Engineer: The target is citrate lyase holo-[acyl-carrier protein] synthase from Dethiosulfovibrio, possibly just one domain of it.

Target sequence: MGYESMDLILAAREARWNLRKQLSRTYGKPVLSLSMTVPGPDKSAPGIFWALRVISDEVEKTLGYVLSRRSDLDGSDGPSVHWVVDLSGRELKKKALAIEESHGLGRIADLDVLDENGAPLGRSDLGFPPRRCLICDRPAKECSYCRRHGLSELLEAIEGILEKSGWRE

Starting binder: QRLIYVRPFIRFIFEQYSGAPAEEKFRLAEEEWREYFRRRGIDPDSPESRDNRRLVMSLLDDALDFFGIR

Predicted structure:
């Protein structure tokens, strides 16, 4: 494990951040970004790509017309899709949260919103509780921040979610 | 060492605080980032500074995840 390999993931994450800001500036409209919750260095397992496609299809059914769609399926930090949407940021975040909460794959999908001014909208801005950890009943950020669960345990939980949702190798 | 580039800043945190657990690294990174802005007379709580902090903390999280640091 070397800093060079870490740097590839960080560079891809930074590029994703810059793309979201660029889309926000260009359109002056909210941006919805889908990425997958994948711990550890391997961000691109076939099941993750499949899950991204399933969730992105659900997003597009929910949104209908979008002003722009940008996908990155080759990023070192895993696949992502971005939509510029002619809704208010709050309406867009409500739709994103509905998918995260109700869809079987929603627990491993991150649907992030920049509002019409380019500011991030979180669950608390809409009065929603924080996401639940994949393993326990604690807030997901608390478990991640404290590194409470091991990598293999997290990957097994993700594999279970994929299999329950219909993924097969 | 320049602290305005986010990836070099992450490397600095890992080198300077190599023995610190993840929670401590987050706390120290916040302190270092704020002090960098203060030394230069830049408001660390401006919207632009807050955006940079969010990116820094997101990348720190990714680096800790990559190395499996607890």
């Amino acid at each position: 494990m070397g800093y060079e390999s870490m740097d590839l993931i960080l560079a891809a994450r930074e590029a994703r951040w810059n793309l979201r800001k660029q889309l926000s500036r260009t359109y002056g409209k909210p941006v919805l970004s889908l990425s997958m919750t994948v711990p550890g260095p391997d961000k691109s397992a076939p099941g993750i790509f499949w899950a991204l496609r399933v969730i992105s299809d659900e997003v597009e059914k929910t949104l209908g017309y979008v002003l722009s769609r940008r996908s990155d399926l080759d990023g070192s930090d895993g696949p992502s899709v971005h939509w510029v949407v002619d809704l208010s940021g709050r309406e867009l975040k409500k739709k994103a949260l509905a998918i995260e909460e109700s869809h079987g794959l929603g627990r491993i999908a991150d649907l992030d919103v920049l509002d019409e001014n380019g500011a991030p909208l979180g669950r608390s801005d809409l009065g929603f509780p924080p996401r639940r950890c994949l393993i326990c009943d604690r807030p997901a950020k608390e478990c991640s921040y404290c590194r409470r669960h091991g990598l293999s345990e997290l990957l097994e939980a993700i594999e279970g979610i994929l299999e329950k949702s219909g993924w097969r190798e | 060492q320049r602290l305005i580039y986010v990836r070099p800043f992450i490397r600095f945190i890992f080198e300077q605080y190599s023995g610190a657990p993840a929670e401590e690294k987050f706390r120290l990174a916040e302190e270092e980032w704020r002090e960098y802005f203060r030394r230069r007379g830049i408001d660390p709580d401006s919207p632009e500074s807050r955006d940079n902090r969010r990116l820094v903390m997101s990348l720190l999280d990714d680096a800790l995840d990559f190395f499996g640091i607890r």

Analyst: The structures and binding effects that follow, however plausible, are computed rather than measured.

Engineer: What does R11M do in the binder's first helix?

Analyst: Predicted affinity decreases sharply. Arg11 lies against the target's Tyr3, and with methionine no reliable binding arrangement emerges. Losing a charged end at this spot may be the problem.

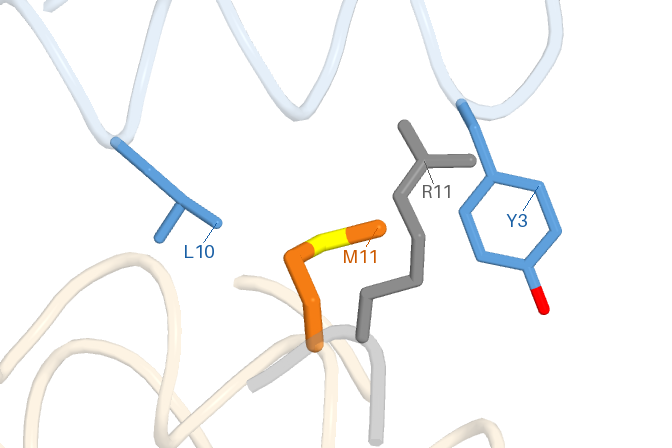
R11M beside target Tyr3 and Leu10, with the old side chain gray, the new one orange and target residues blue. Here and below, any dashes link polar atoms that lie close in one sampled model; only those that persist from model to model count as bonds in the text.

Engineer: And F14Y, in the same helix?

Analyst: This mutant is far inferior by the score. Phe14 also touches the target's Tyr3, but the tyrosine version has no dependable placement. The added hydroxyl may be hard to accommodate in a nonpolar contact.

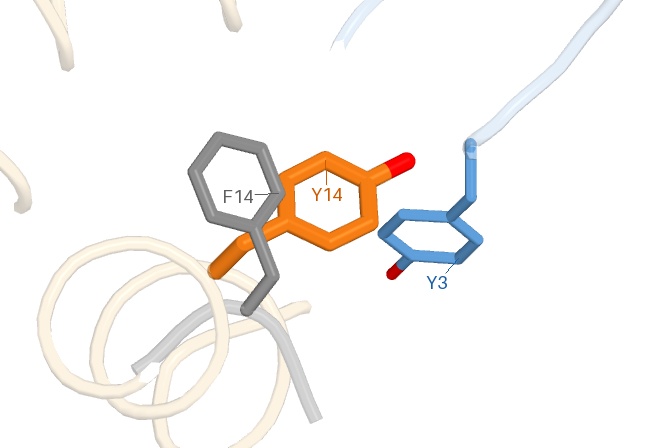
F14Y with target Tyr3.

Engineer: What about E35A in the second helix?

Analyst: Predicted affinity is essentially unchanged. Neither glutamate nor alanine makes lasting contact with the target, which probably explains the indifference. The parent sequence stays.

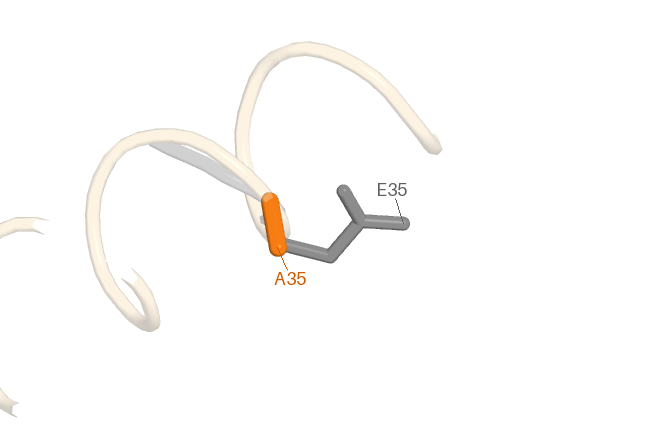
E35A, with no target residue near enough to draw.

Engineer: How does R54G fare in the third helix?

Analyst: It brings a large decrease in predicted affinity. Arg54 rests against the target's Trp17 and Pro120, and glycine keeps neither contact. Binder Asp51 gains polar partners, but contacts with target Tyr3, Arg13 and Pro39 weaken elsewhere. Glycine's flexibility may also destabilize the helix.

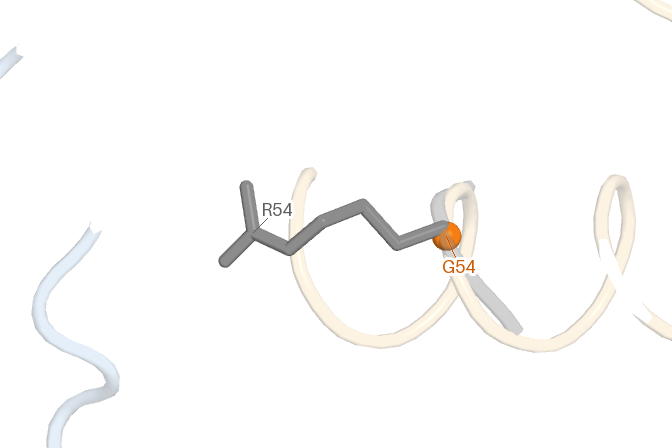
R54G, with the old binder laid onto the new pose and no target residue near enough to draw.

Engineer: What happens with A22S in the second helix?

Analyst: By the score, it is far inferior. Ala22 only grazes the target's Arg147, yet serine leaves the binder's position uncertain. So light a contact doesn't explain the loss.

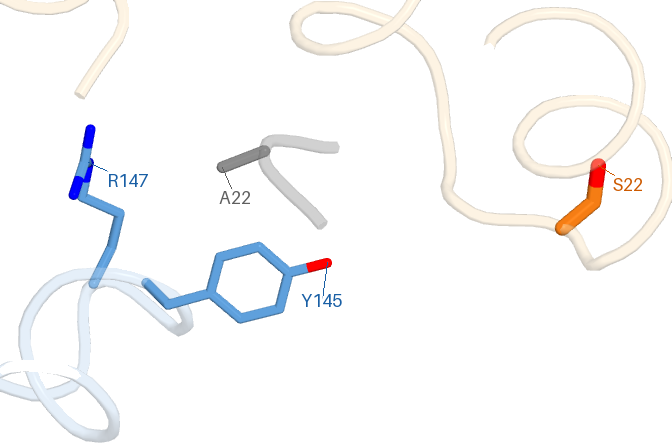
A22S laid onto the parent's pose, with target Tyr145 and Arg147.

Engineer: How about F14K, back in the first helix?

Analyst: Predicted affinity decreases steeply. The phenyl ring against target Tyr3 gives way to a charged chain, and no convincing complex results. Together with tyrosine, this suggests that the position dislikes polar groups.

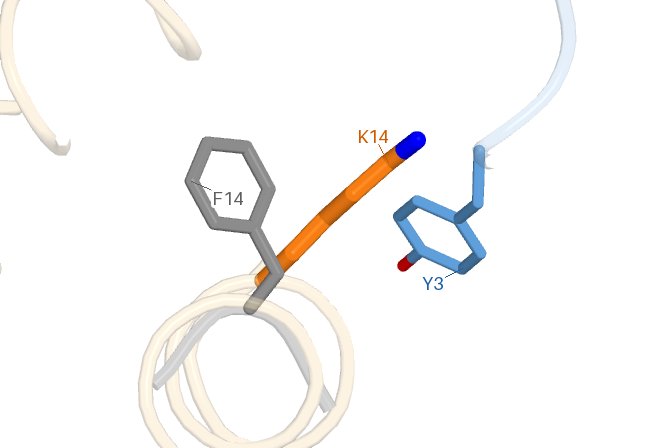
F14K laid onto the parent's pose, with target Tyr3.

Engineer: And F26M in the second helix?

Analyst: The mutant is markedly inferior by the score. Phe26 meets the target's Tyr145, whereas methionine yields no trustworthy docking. A flexible hydrophobic chain apparently cannot replace the flat, rigid ring.

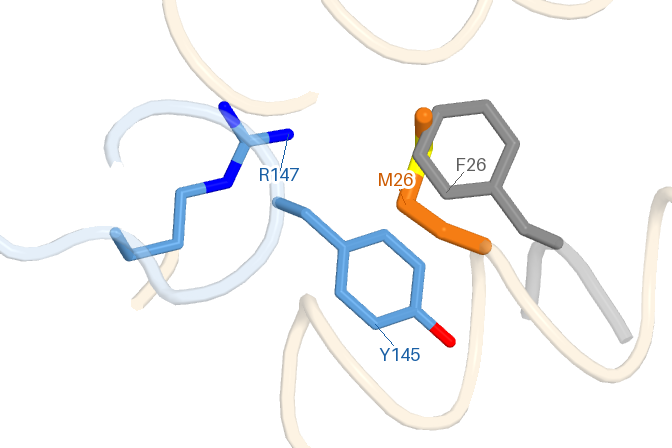
F26M with target Tyr145 and Arg147.

Engineer: What does R11E do?

Analyst: It is about level by the score, so the parent sequence stays. Glu11 still touches target Tyr3, but the binder shifts. Its Arg7 leaves target Leu10, Ala11 and Glu14 for Tyr3, while its Leu3 and Val6 reach Leu10. Since either charge is tolerated and methionine is not, polarity may matter more than sign.

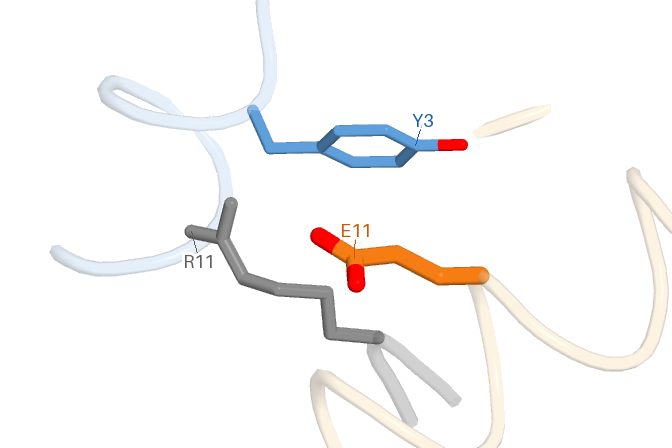
R11E with target Tyr3.

Engineer: What about D65Y in the third helix?

Analyst: Predicted affinity decreases. Asp65 forms a salt bridge with target Lys43 and a hydrogen bond to the Gly40 backbone. Tyrosine loses both, keeps the Pro39 contact and reaches Arg147, Leu151 and Leu154. The binder shifts, breaking its Arg7 salt bridge to target Glu14. The added surface seems a poor trade for these polar pairings.

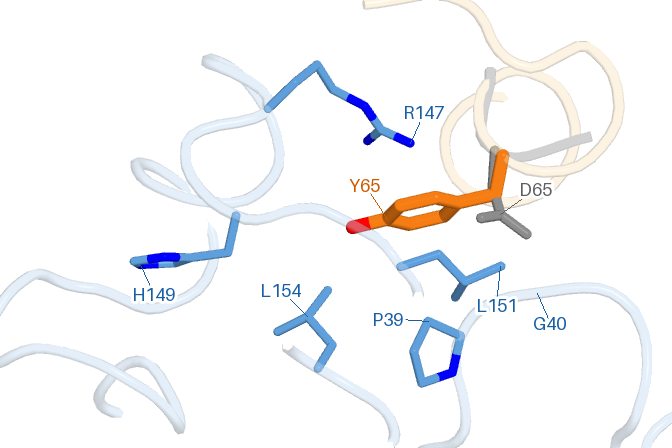
D65Y, with the old binder laid onto the new pose, near target Pro39, Gly40, Arg147, His149, Leu151 and Leu154.

Engineer: How does F14L fare?

Analyst: It is superior by the score and becomes the parent sequence. Where phenylalanine touches target Tyr3, leucine nestles against Met6. Unlike tyrosine or lysine, it keeps the position nonpolar, and its smaller, branched shape may fit better.

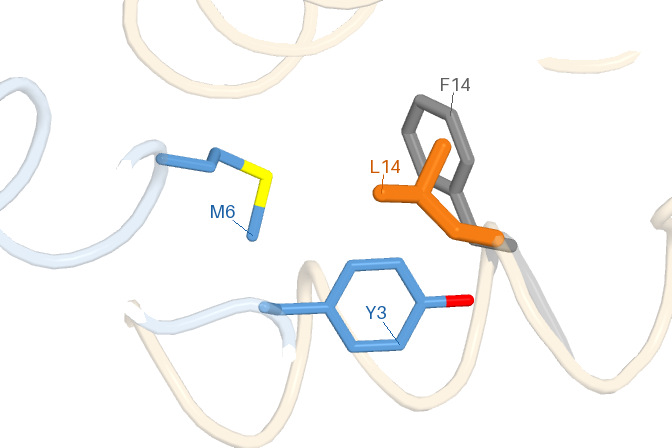
F14L with target Tyr3 and Met6.

Engineer: And R7Q in the first helix?

Analyst: Predicted affinity hardly moves, and the substitution is not kept. Gln7 retains the contact with target Leu10 but gives up Ala11 and the Glu14 salt bridge. That charge pair therefore looks dispensable, perhaps because water competes for it.

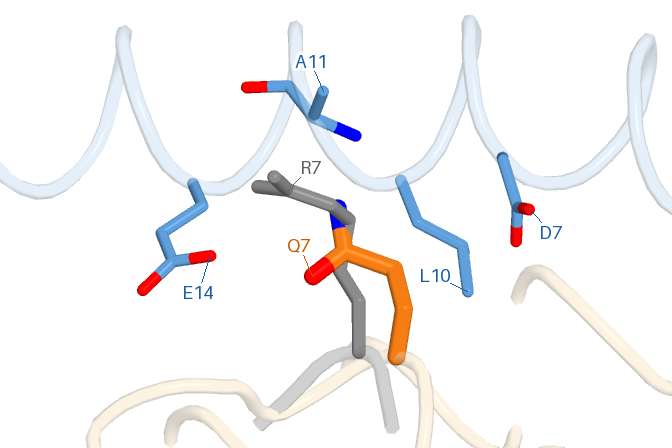
R7Q with target Asp7, Leu10, Ala11 and Glu14.

Engineer: What does D62A do in the third helix?

Analyst: Predicted affinity increases greatly, and this mutant is now the parent sequence. Asp62 forms a salt bridge with target Arg13, while alanine just brushes Ile9, Leu10 and Arg13. Binder Ser58 gains a backbone hydrogen bond with Arg13, Asp61 bonds to target Ser144, and Ala22 settles against Arg147, although binder Ile69 loses its backbone bond to Arg147. Alanine may help by favoring the helix and removing a charge from partly nonpolar surroundings.

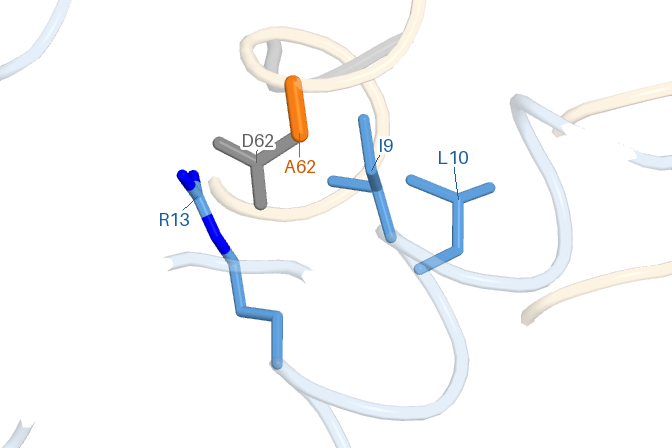
D62A with target Ile9, Leu10 and Arg13.

Engineer: How about L59Q, a turn earlier?

Analyst: That mutant is inferior by the score. Leu59 sits against target Leu10 and Arg13. Glutamine keeps both contacts and adds hydrogen bonds to Arg13 and the Leu10 backbone, while binder Ala22 loses Arg147. The new bonds probably don't repay the cost of taking an amide out of water.

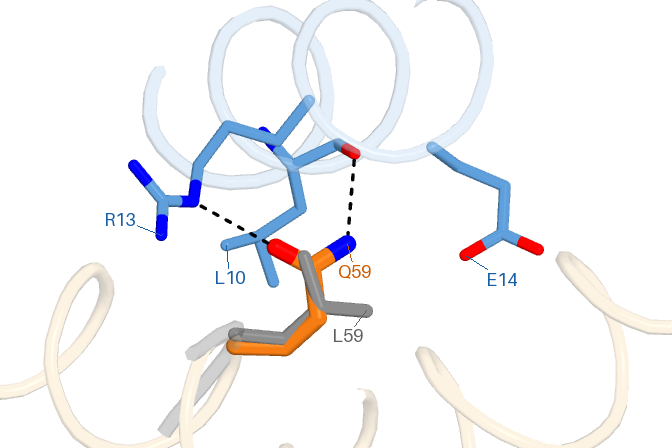
L59Q with target Leu10, Arg13 and Glu14.

Engineer: And L59I?

Analyst: Here too, predicted affinity decreases. Isoleucine touches target Leu10 and Arg13 and adds Glu14, so lost contacts aren't the explanation. Hydrophobicity alone seems insufficient, and branching next to the backbone may suit this helical site less well.

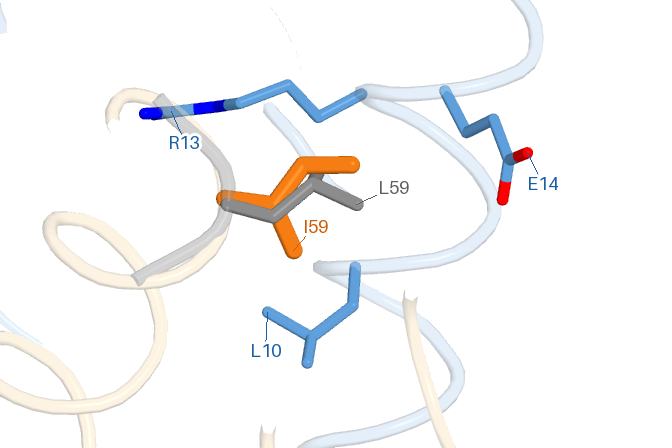
L59I with target Leu10, Arg13 and Glu14.

Engineer: What happens with E15Q in the first helix?

Analyst: The score is much the same, and the parent sequence stays. Glutamate and glutamine both lean on target Tyr3, so the charge appears unimportant to that contact.

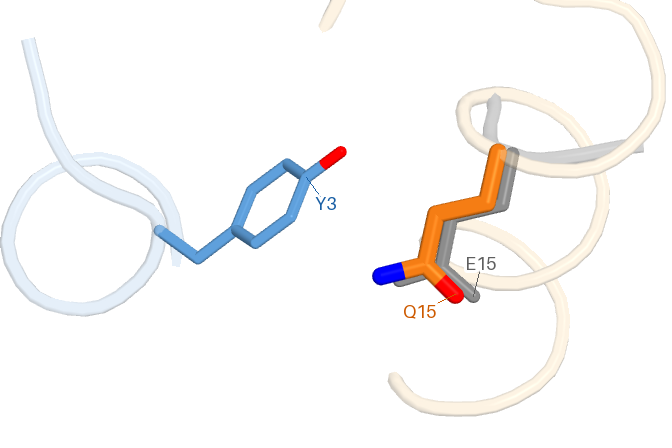
E15Q with target Tyr3.

Engineer: What about R70Q at the binder's C-terminus?

Analyst: Predicted affinity holds about steady, so it is not adopted. Arg70 lies along target Arg147, which glutamine scarcely reaches, and binder Arg54 comes near the like-charged target Arg20. The terminal contact seems to contribute little.

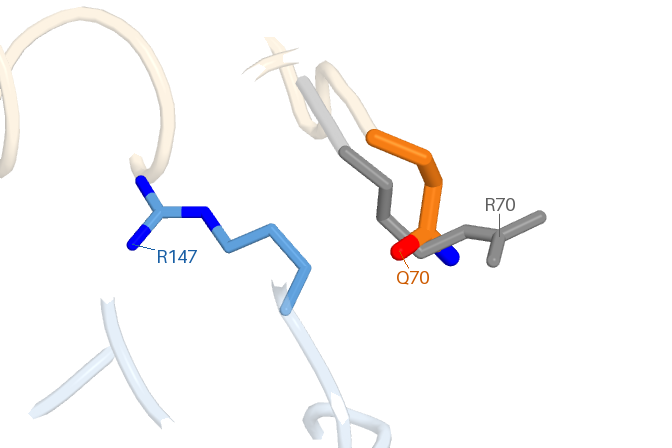
R70Q with target Arg147.

Engineer: Which design comes out best overall?

Analyst: The one carrying F14L and D62A. It is far superior to the start by the score, and its modelled interface is confident.

Final binder: QRLIYVRPFIRFILEQYSGAPAEEKFRLAEEEWREYFRRRGIDPDSPESRDNRRLVMSLLDAALDFFGIR

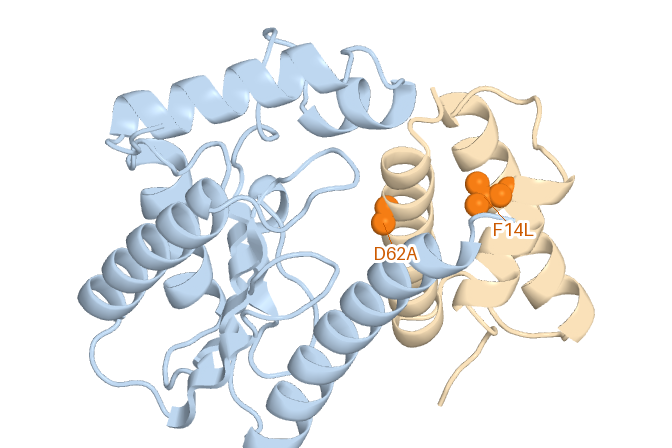
The final complex, with the target pale blue, the binder pale orange and the substituted side chains as orange spheres.

Engineer: What does this target want from a binder?

Analyst: The predictions favor well-fitted nonpolar side chains along the target's N-terminal helix: leucine at binder position 14 against Met6, leucine at 59 against Leu10 and Arg13, and a small alanine at 62. Binder Ile10, Ala63, Phe66 and Phe67 also cover this helix, though no mutant tests them.

Around that patch, they favor keeping binder Arg54 by target Pro120, Phe26 against Tyr145, Ala22 by Arg147, and Asp65 paired with Lys43 and the Gly40 backbone. Binder position 11 accepts arginine or glutamate, while 7, 15 and 70 tolerate glutamine.

They disfavor polar groups at 14 and 22, methionine at 11 or 26, glycine at 54, glutamine or isoleucine at 59, and tyrosine at 65. Each polar contact needs judging in its setting: predicted affinity decreases when Asp65 and its salt bridge go, but increases greatly when alanine replaces Asp62.